# Substitutions in a minibinder against a bacterial Fe2OG dioxygenase domain-containing protein

Target sequence: MYYLMGISLEEKIKKNFNLENSFDQVIINEYEPGQGISNHIDCVSCFEDIIISVSLLSSCVMQFSKDREQQEILLQPRSLLLLSGEARYHWKHGIKAVKNDKWSDTIIPRKRRISITFRKIKE

Starting binder, 74 residues: MAKKEKNIDLDEDKMTPEEAFINLPKIVEAVAKGEKVKGLKPVYSMKNGKAVQLYQFQEKGAEKILELAEKLLQ

Here is the predicted structure of the unmutated complex.
Amino acid sequence: MYYLMGISLEEKIKKNFNLENSFDQVIINEYEPGQGISNHIDCVSCFEDIIISVSLLSSCVMQFSKDREQQEILLQPRSLLLLSGEARYHWKHGIKAVKNDKWSDTIIPRKRRISITFRKIKE
Amino acid sequence: MAKKEKNIDLDEDKMTPEEAFINLPKIVEAVAKGEKVKGLKPVYSMKNGKAVQLYQFQEKGAEKILELAEKLLQ
């Protein structure tokens, strides 16, 4: 038994959410070097105001774009990112499909990365 | 009614990976409410201060979360 018998981790997470309110969707993603996700805004009609993402193992540079503006954030391992306000609704975010990130004057090789994303489904 | 609060400390030795991962939603809730969380350090804020906030877990707690996440990906 590698975790709980007869009860999925998702069911346990949902039980804890019901006691404390709010985040009811948990998604675990795995990225290999060279994999990314196109710039996007998480579905406005699907999810509530705040999105939280935990990053593990590898760093990656996340892109933020709005109109003709671009900004970058380095997501280091063990990071927790909170998106709210303009970042949630007006800035597209994404991760380039590259094997190396350029950050300042440094090149950072991508390694296997795991993300855990928390969102609340709109009702 | 009990008034004692239990702070979640992912870094304490007796906290198992399963417990750490199951309790992660409570930490997420606290961060979303703007509360301080033990073992989670603010490291960055972008534009308007509240639009993007970045925090970092300590290594011990993060290793527990990772262990469970890897099992779930298999």

The site on this Fe2OG dioxygenase domain-containing protein comprised a largely hydrophobic sheet face, an edge strand and nearby helices and loops. The binder's second strand paired with the target backbone between Arg78 and Ser84, while its two helices lay against target residues including Phe23, Ile28, Leu56 and Phe118. All structures and binding outcomes here were computed, not measured in an assay.

Each mutant was made from the working design, the best sequence up to that point, and compared with it. All substitutions were in the binder.

## 1. Mutant E12P

The loop substitution E12P was predicted to weaken binding. Neither Glu12 nor Pro12 touched the target steadily, so contacts did not explain the result. Proline may have strained the binder's own loop.

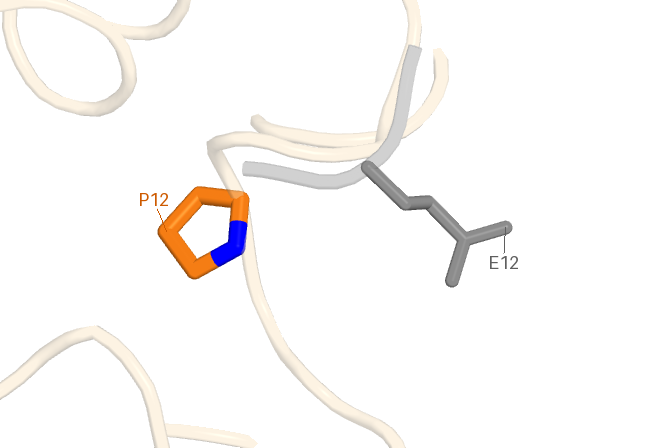
E12P, with the old binder overlaid on the new pose and no target residue near enough to draw (close-ups show old side chains gray, new ones orange and target residues blue). In every panel, a dashed line is a polar contact in that particular model; a bond that most other predictions lack is treated as absent in the text.

## 2. Mutant E59A

E59A rendered the binder much less potent in the prediction. Glu59, in the loop after the second strand, had packed against target Arg78 and formed a salt bridge with it. Alanine only grazed the arginine, and a backbone hydrogen bond from binder Phe57 to it also disappeared. Losing the charge pair probably loosened this end of the strand.

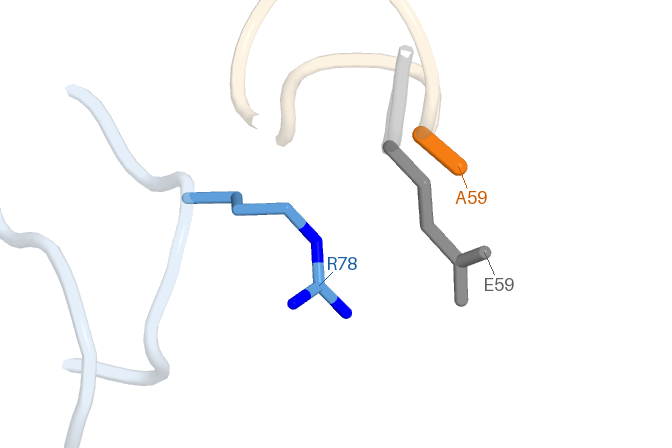
E59A beside target Arg78.

## 3. Mutant L24A, Q53N, A62G

With L24A, Q53N and A62G, the binder was expected to grip far worse. Leu24 had packed on target Phe118, Gln53 had paired with the target Leu82 backbone, and Ala62 had touched target Arg78. The mutant could not be placed reliably, and no single substitution could be blamed.

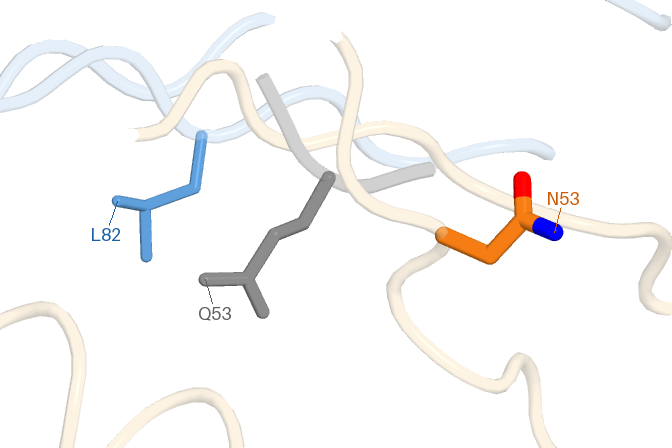
Q53N beside target Leu82.

## 4. Mutant F21L

F21L was predicted to reduce affinity. In the first helix, Phe21 had packed on target Ile13 and Ile28, whereas leucine met target Lys12 instead. The aromatic ring probably filled this hydrophobic patch better.

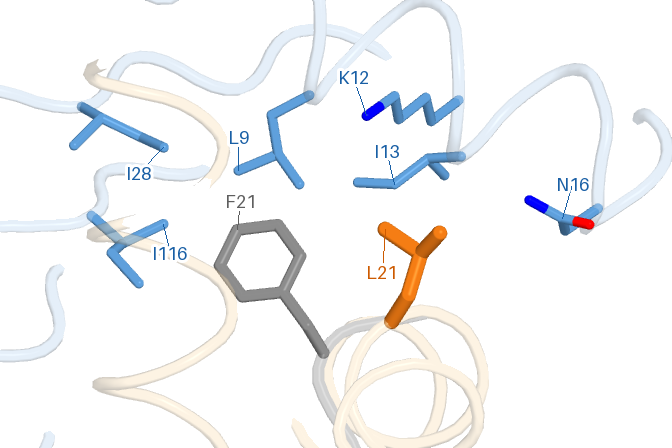
F21L among target Lys12, Ile13 and Ile28.

## 5. Mutant A32L

The A32L mutant's modelled hold was neither firmer nor looser. Leucine kept this first-helix position's contacts with target Phe23 and Ile50 and added Leu82. There was evidently room for bulk but no clear reward, and Ala32 stayed.

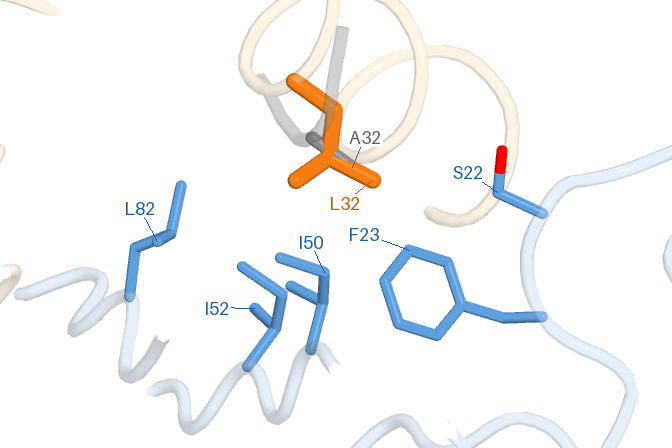
A32L near target Phe23, Ile50 and Leu82.

## 6. Mutant P25Y, Q53F, L54V

With P25Y, Q53F and L54V, computed affinity stayed about level. Pro25 had touched target Phe17; tyrosine also reached Ile13, Phe23 and Phe118. Binder Phe53 added packing on target Leu82, but Val54 gave up leucine's packing on target Ser79 and Leu81. Gains and losses may have cancelled, and none of the three was kept.

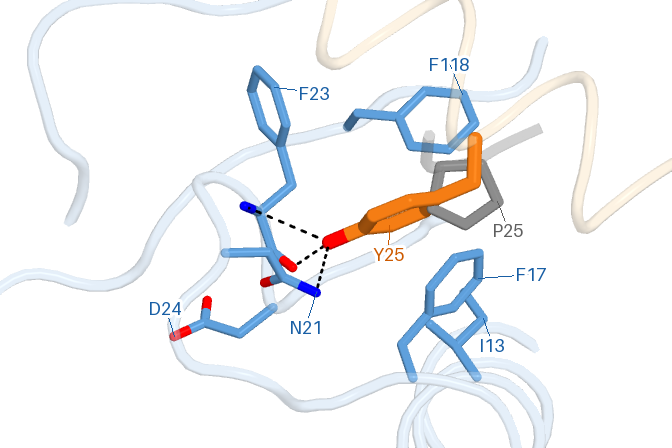
P25Y among target Ile13, Phe17, Phe23 and Phe118.

## 7. Mutant L40S, Y44A, E70R

L40S and Y44A in the first strand, with E70R in the second helix, greatly weakened predicted binding. No dependable pose emerged. Glu70 had formed a salt bridge with target Arg112, which arginine could repel. Leu40 and Tyr44 had made little target contact but may have supported the binder's fold.

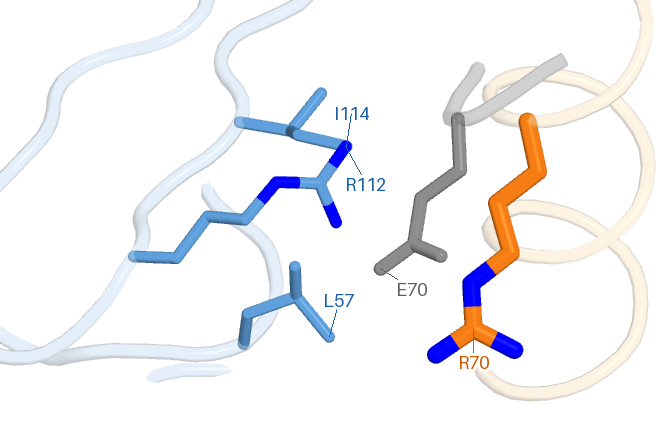
E70R near target Arg112 and Ile114.

## 8. Mutant V31A, Y44F, L68I

V31A, Y44F and L68I left predicted potency essentially unchanged and were not retained. Ala31 lost valine's contact with target Leu80, while binder Phe44 and Ile68 gained packing on target Ile73 and Leu9, respectively. These small hydrophobic changes may have offset one another.

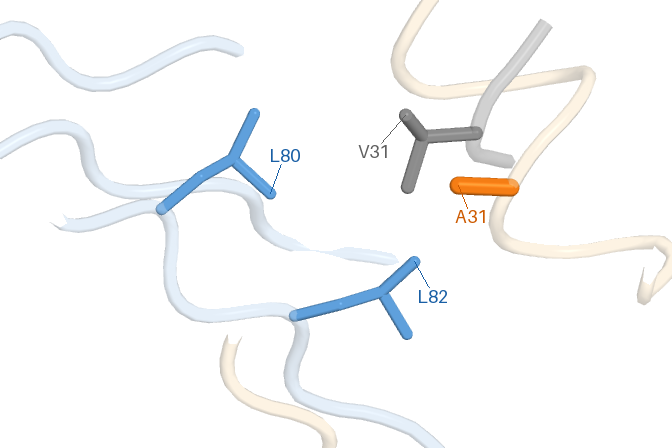
V31A near target Leu80 and Leu82.

## 9. Mutant I22E

With I22E, the modelled grip was worse. Ile22, in the first helix, had packed on target Leu9 and Lys12. Glutamate merely brushed target Phe17 and formed no salt bridge with the lysine, so lost packing was a plausible cause.

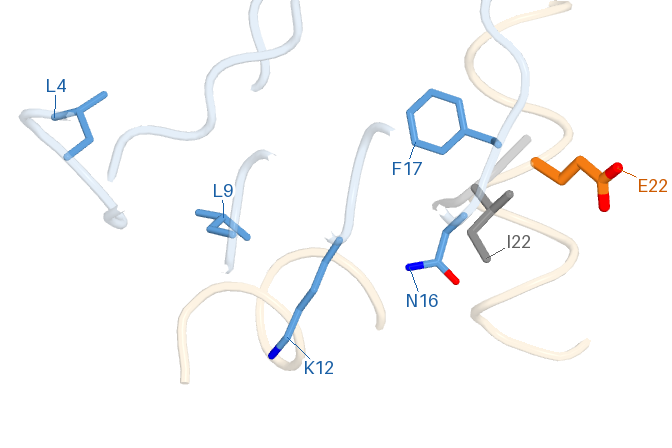
I22E near target Leu9, Lys12 and Phe17.

## 10. Mutant A62M

A62M was predicted to enhance affinity. From the loop before the second helix, Ala62 had touched only target Arg78; methionine also reached target Leu56. Its long, flexible, nonpolar side chain probably filled space between them. Although some neighbouring contacts were lost, this mutant became the working design.

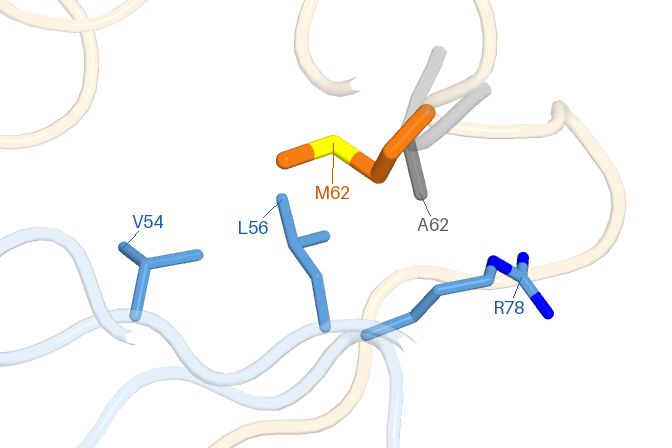
A62M near target Val54, Leu56 and Arg78.

## 11. Mutant P25K, K50R, A51E

With P25K, K50R and A51E, the predicted hold was firmer, and all three were carried forward. In the loop before the second strand, Glu51 kept its backbone bond to target Ser84 and packed on Ser84 and Gly85 instead of Ala87. Binder Arg50, like lysine, hardly touched the target.

Lys25 lost proline's packing on target Ile13, Phe17 and Phe118, while binder Phe21 gained contact with Phe118. Removing a helical proline may have helped, but the contacts did not single out a cause.

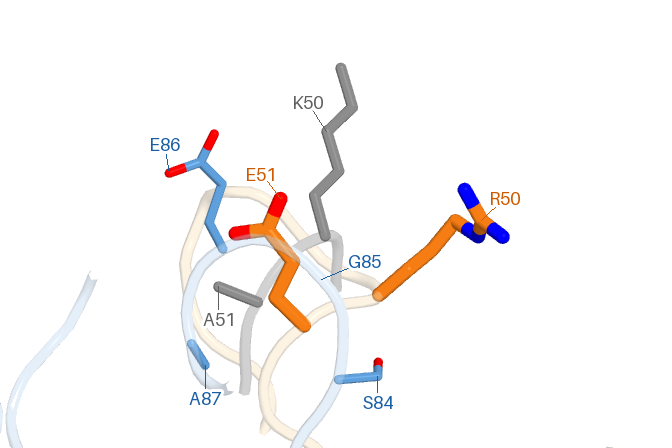
A51E and K50R beside target Ser84, Gly85, Glu86 and Ala87.

## 12. Mutant L40S, E51D, Q53M

With L40S, E51D and Q53M, computed affinity sank far below that of the working design. Asp51 and Met53 kept their backbone bonds, although aspartate lost the packing on target Ser84 and Gly85. Leu40 had only skimmed target Leu80. Both mutants carrying L40S fared very poorly, suggesting a role in the binder's fold, but it was never tested alone.

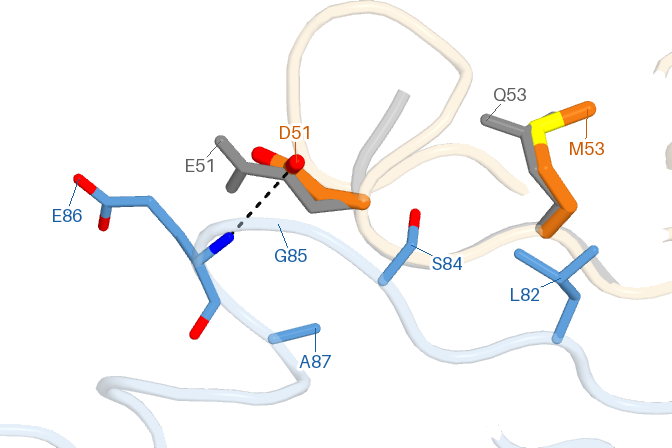
E51D and Q53M near target Leu82, Ser84 and Gly85.

## 13. Mutant L24I, E51H, E70Y

The combination of L24I, E51H and E70Y weakened predicted binding. Binder residue 24 shifted from target Phe118 to Val54, and His51 kept its backbone bond to target Ser84. Tyr70 packed on target Arg112 and Ile114 but could not replace glutamate's salt bridge, a possible source of the loss.

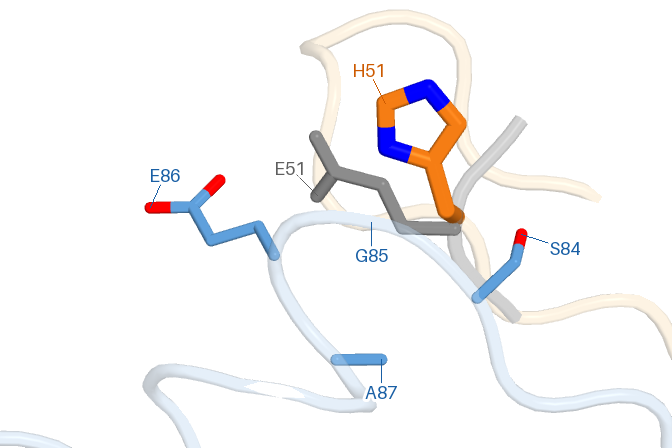
E51H beside target Ser84 and Gly85.

## 14. Mutant E29Q, L54I, Q56K

E29Q, L54I and Q56K made the binder less potent in the model. Binder residue 29 moved from target Ser22 to Asn21, and residue 54 traded target Leu75 for Ile73. Lys56 lost glutamine's hydrogen bonds to the target Pro77 and Arg78 backbone and put a positive charge near that arginine. Either effect could have contributed.

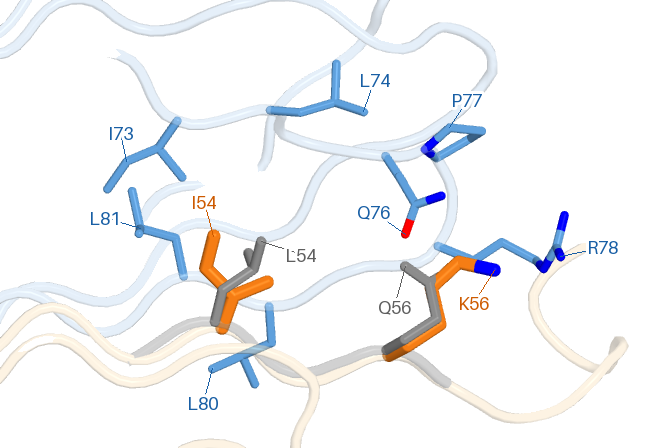
L54I and Q56K near target Ile73, Pro77, Arg78 and Leu81.

## 15. Mutant E51A

With E51A, the binder was expected to grip about the same, and Glu51 was retained. Alanine lost target Gly85 but kept the backbone bond and packing with Ser84. This reversion suggested that mutant 11's gain owed more to P25K, K50R or both.

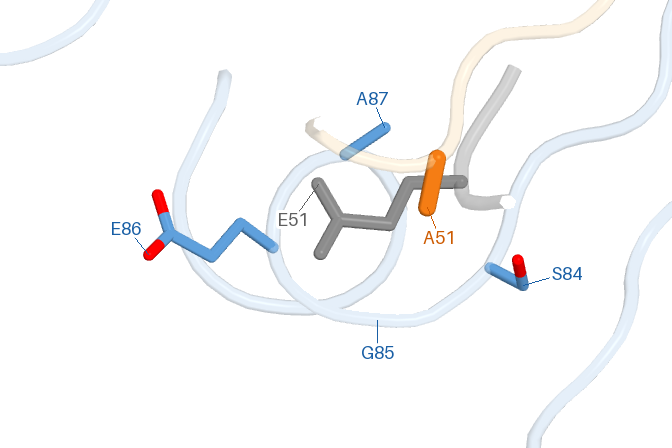
E51A beside target Ser84 and Gly85.

## 16. Mutant K26H, E51M, L72F

K26H, E51M and L72F were predicted to preserve affinity and were not adopted. His26, like lysine, made little target contact. Met51 kept its backbone bond and reached target Glu86, Ala87 and Trp91, while binder Phe72 kept target Ile28 and exchanged Met5 for Leu9. The new packing brought no net benefit.

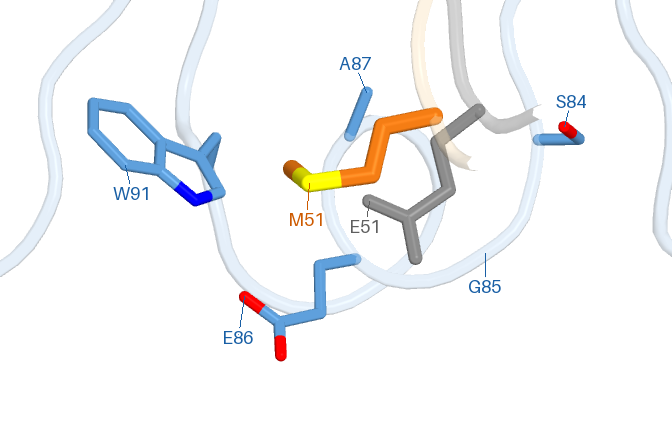
E51M near target Glu86, Ala87 and Trp91.

## 17. Mutant R50H

The R50H mutant's computed hold was about as firm as before, so Arg50 stayed. Arginine had scarcely touched target Ser84, whereas the histidine mutant formed a backbone hydrogen bond with it. A full positive charge appeared unnecessary at this loop position.

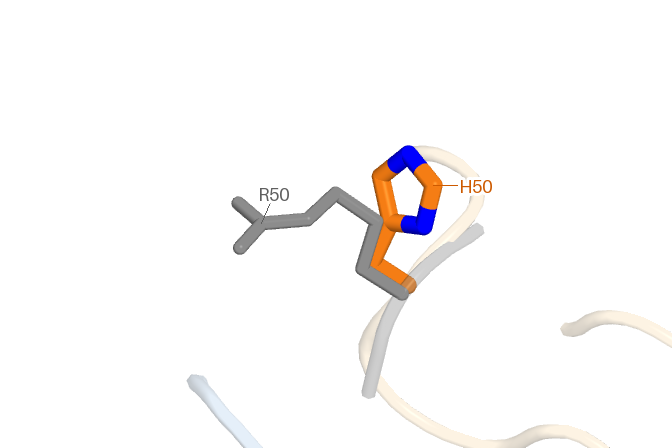
R50H, with no target residue close enough to be drawn.

## 18. Mutant I22K, E51A, Q53E

With I22K, E51A and Q53E, predicted affinity remained level, and none was kept. Ala51 and Glu53 maintained their backbone bonds to target Ser84 and Leu82. Unlike in the starting design, Ile22 no longer touched the target steadily, nor did lysine. That may explain why a charge was tolerated here but not in mutant 9.

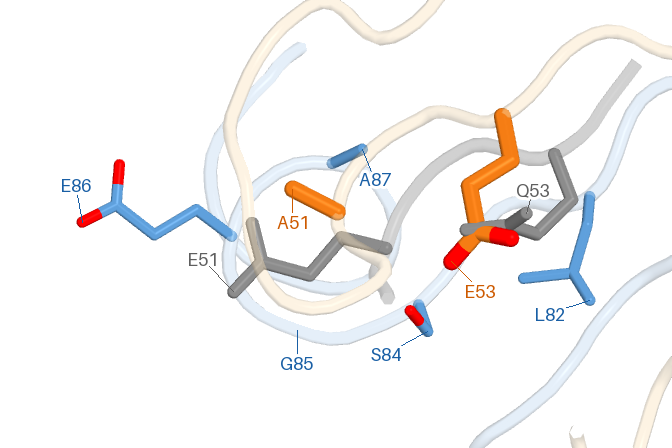
E51A and Q53E near target Leu82 and Ser84.

## 19. Mutant F57L

F57L, in the second strand, weakened modelled binding. Leucine kept the backbone bonds to target Arg78 and the packing on Arg78 and Leu80, and added Val54. However, binder Val31, Leu54 and Gln56 each lost a contact, suggesting that the ring had helped seat the surrounding interface.

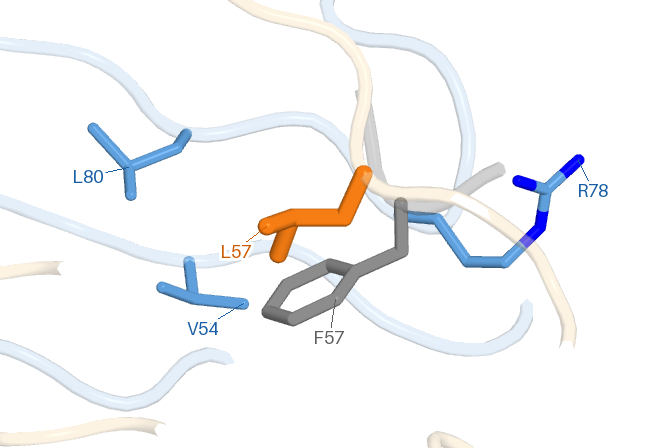
F57L among target Val54, Arg78 and Leu80.

## The final design and what the target favors

The best design was mutant 11, carrying P25K, K50R, A51E and A62M. Its interface was modelled with confidence, and it was predicted to bind far better than the starting design.

Final sequence: MAKKEKNIDLDEDKMTPEEAFINLKKIVEAVAKGEKVKGLKPVYSMKNGREVQLYQFQEKGMEKILELAEKLLQ

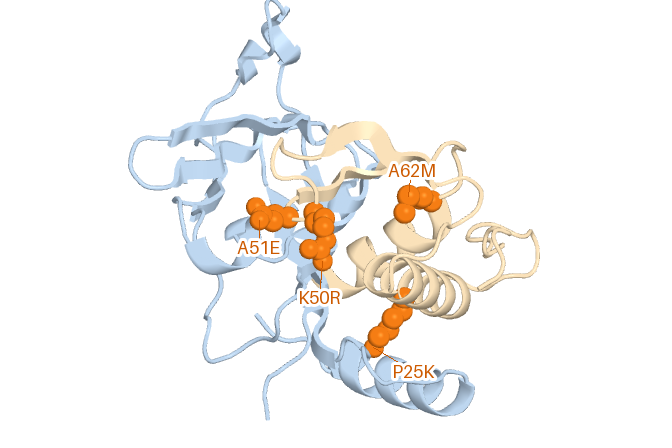
The final complex, with the target pale blue, the binder pale orange and side chains that differ from the start as orange spheres.

The predictions favored a binder that paired with the target's edge strand through the backbone of residues 51, 53, 55 and 57, with latitude in the side chains at 51 and 53. Around target Arg78, they favored acidic Glu59, aromatic Phe57 and a long nonpolar residue at 62 that reached target Leu56. On the sheet face, they favored aromatic Phe21, alongside the hydrophobic packing of binder Leu24, Val28, Leu66, Leu72 and Leu73.

Evidence from combined substitutions also supported keeping Glu70 opposite target Arg112, Gln56 for its hydrogen bonds, and a hydrophobic residue at 40. The predictions argued against replacing either binder phenylalanine with leucine, removing the acids facing the target arginines, or placing proline at 12. Extra bulk at 32 or 51 offered no clear advantage.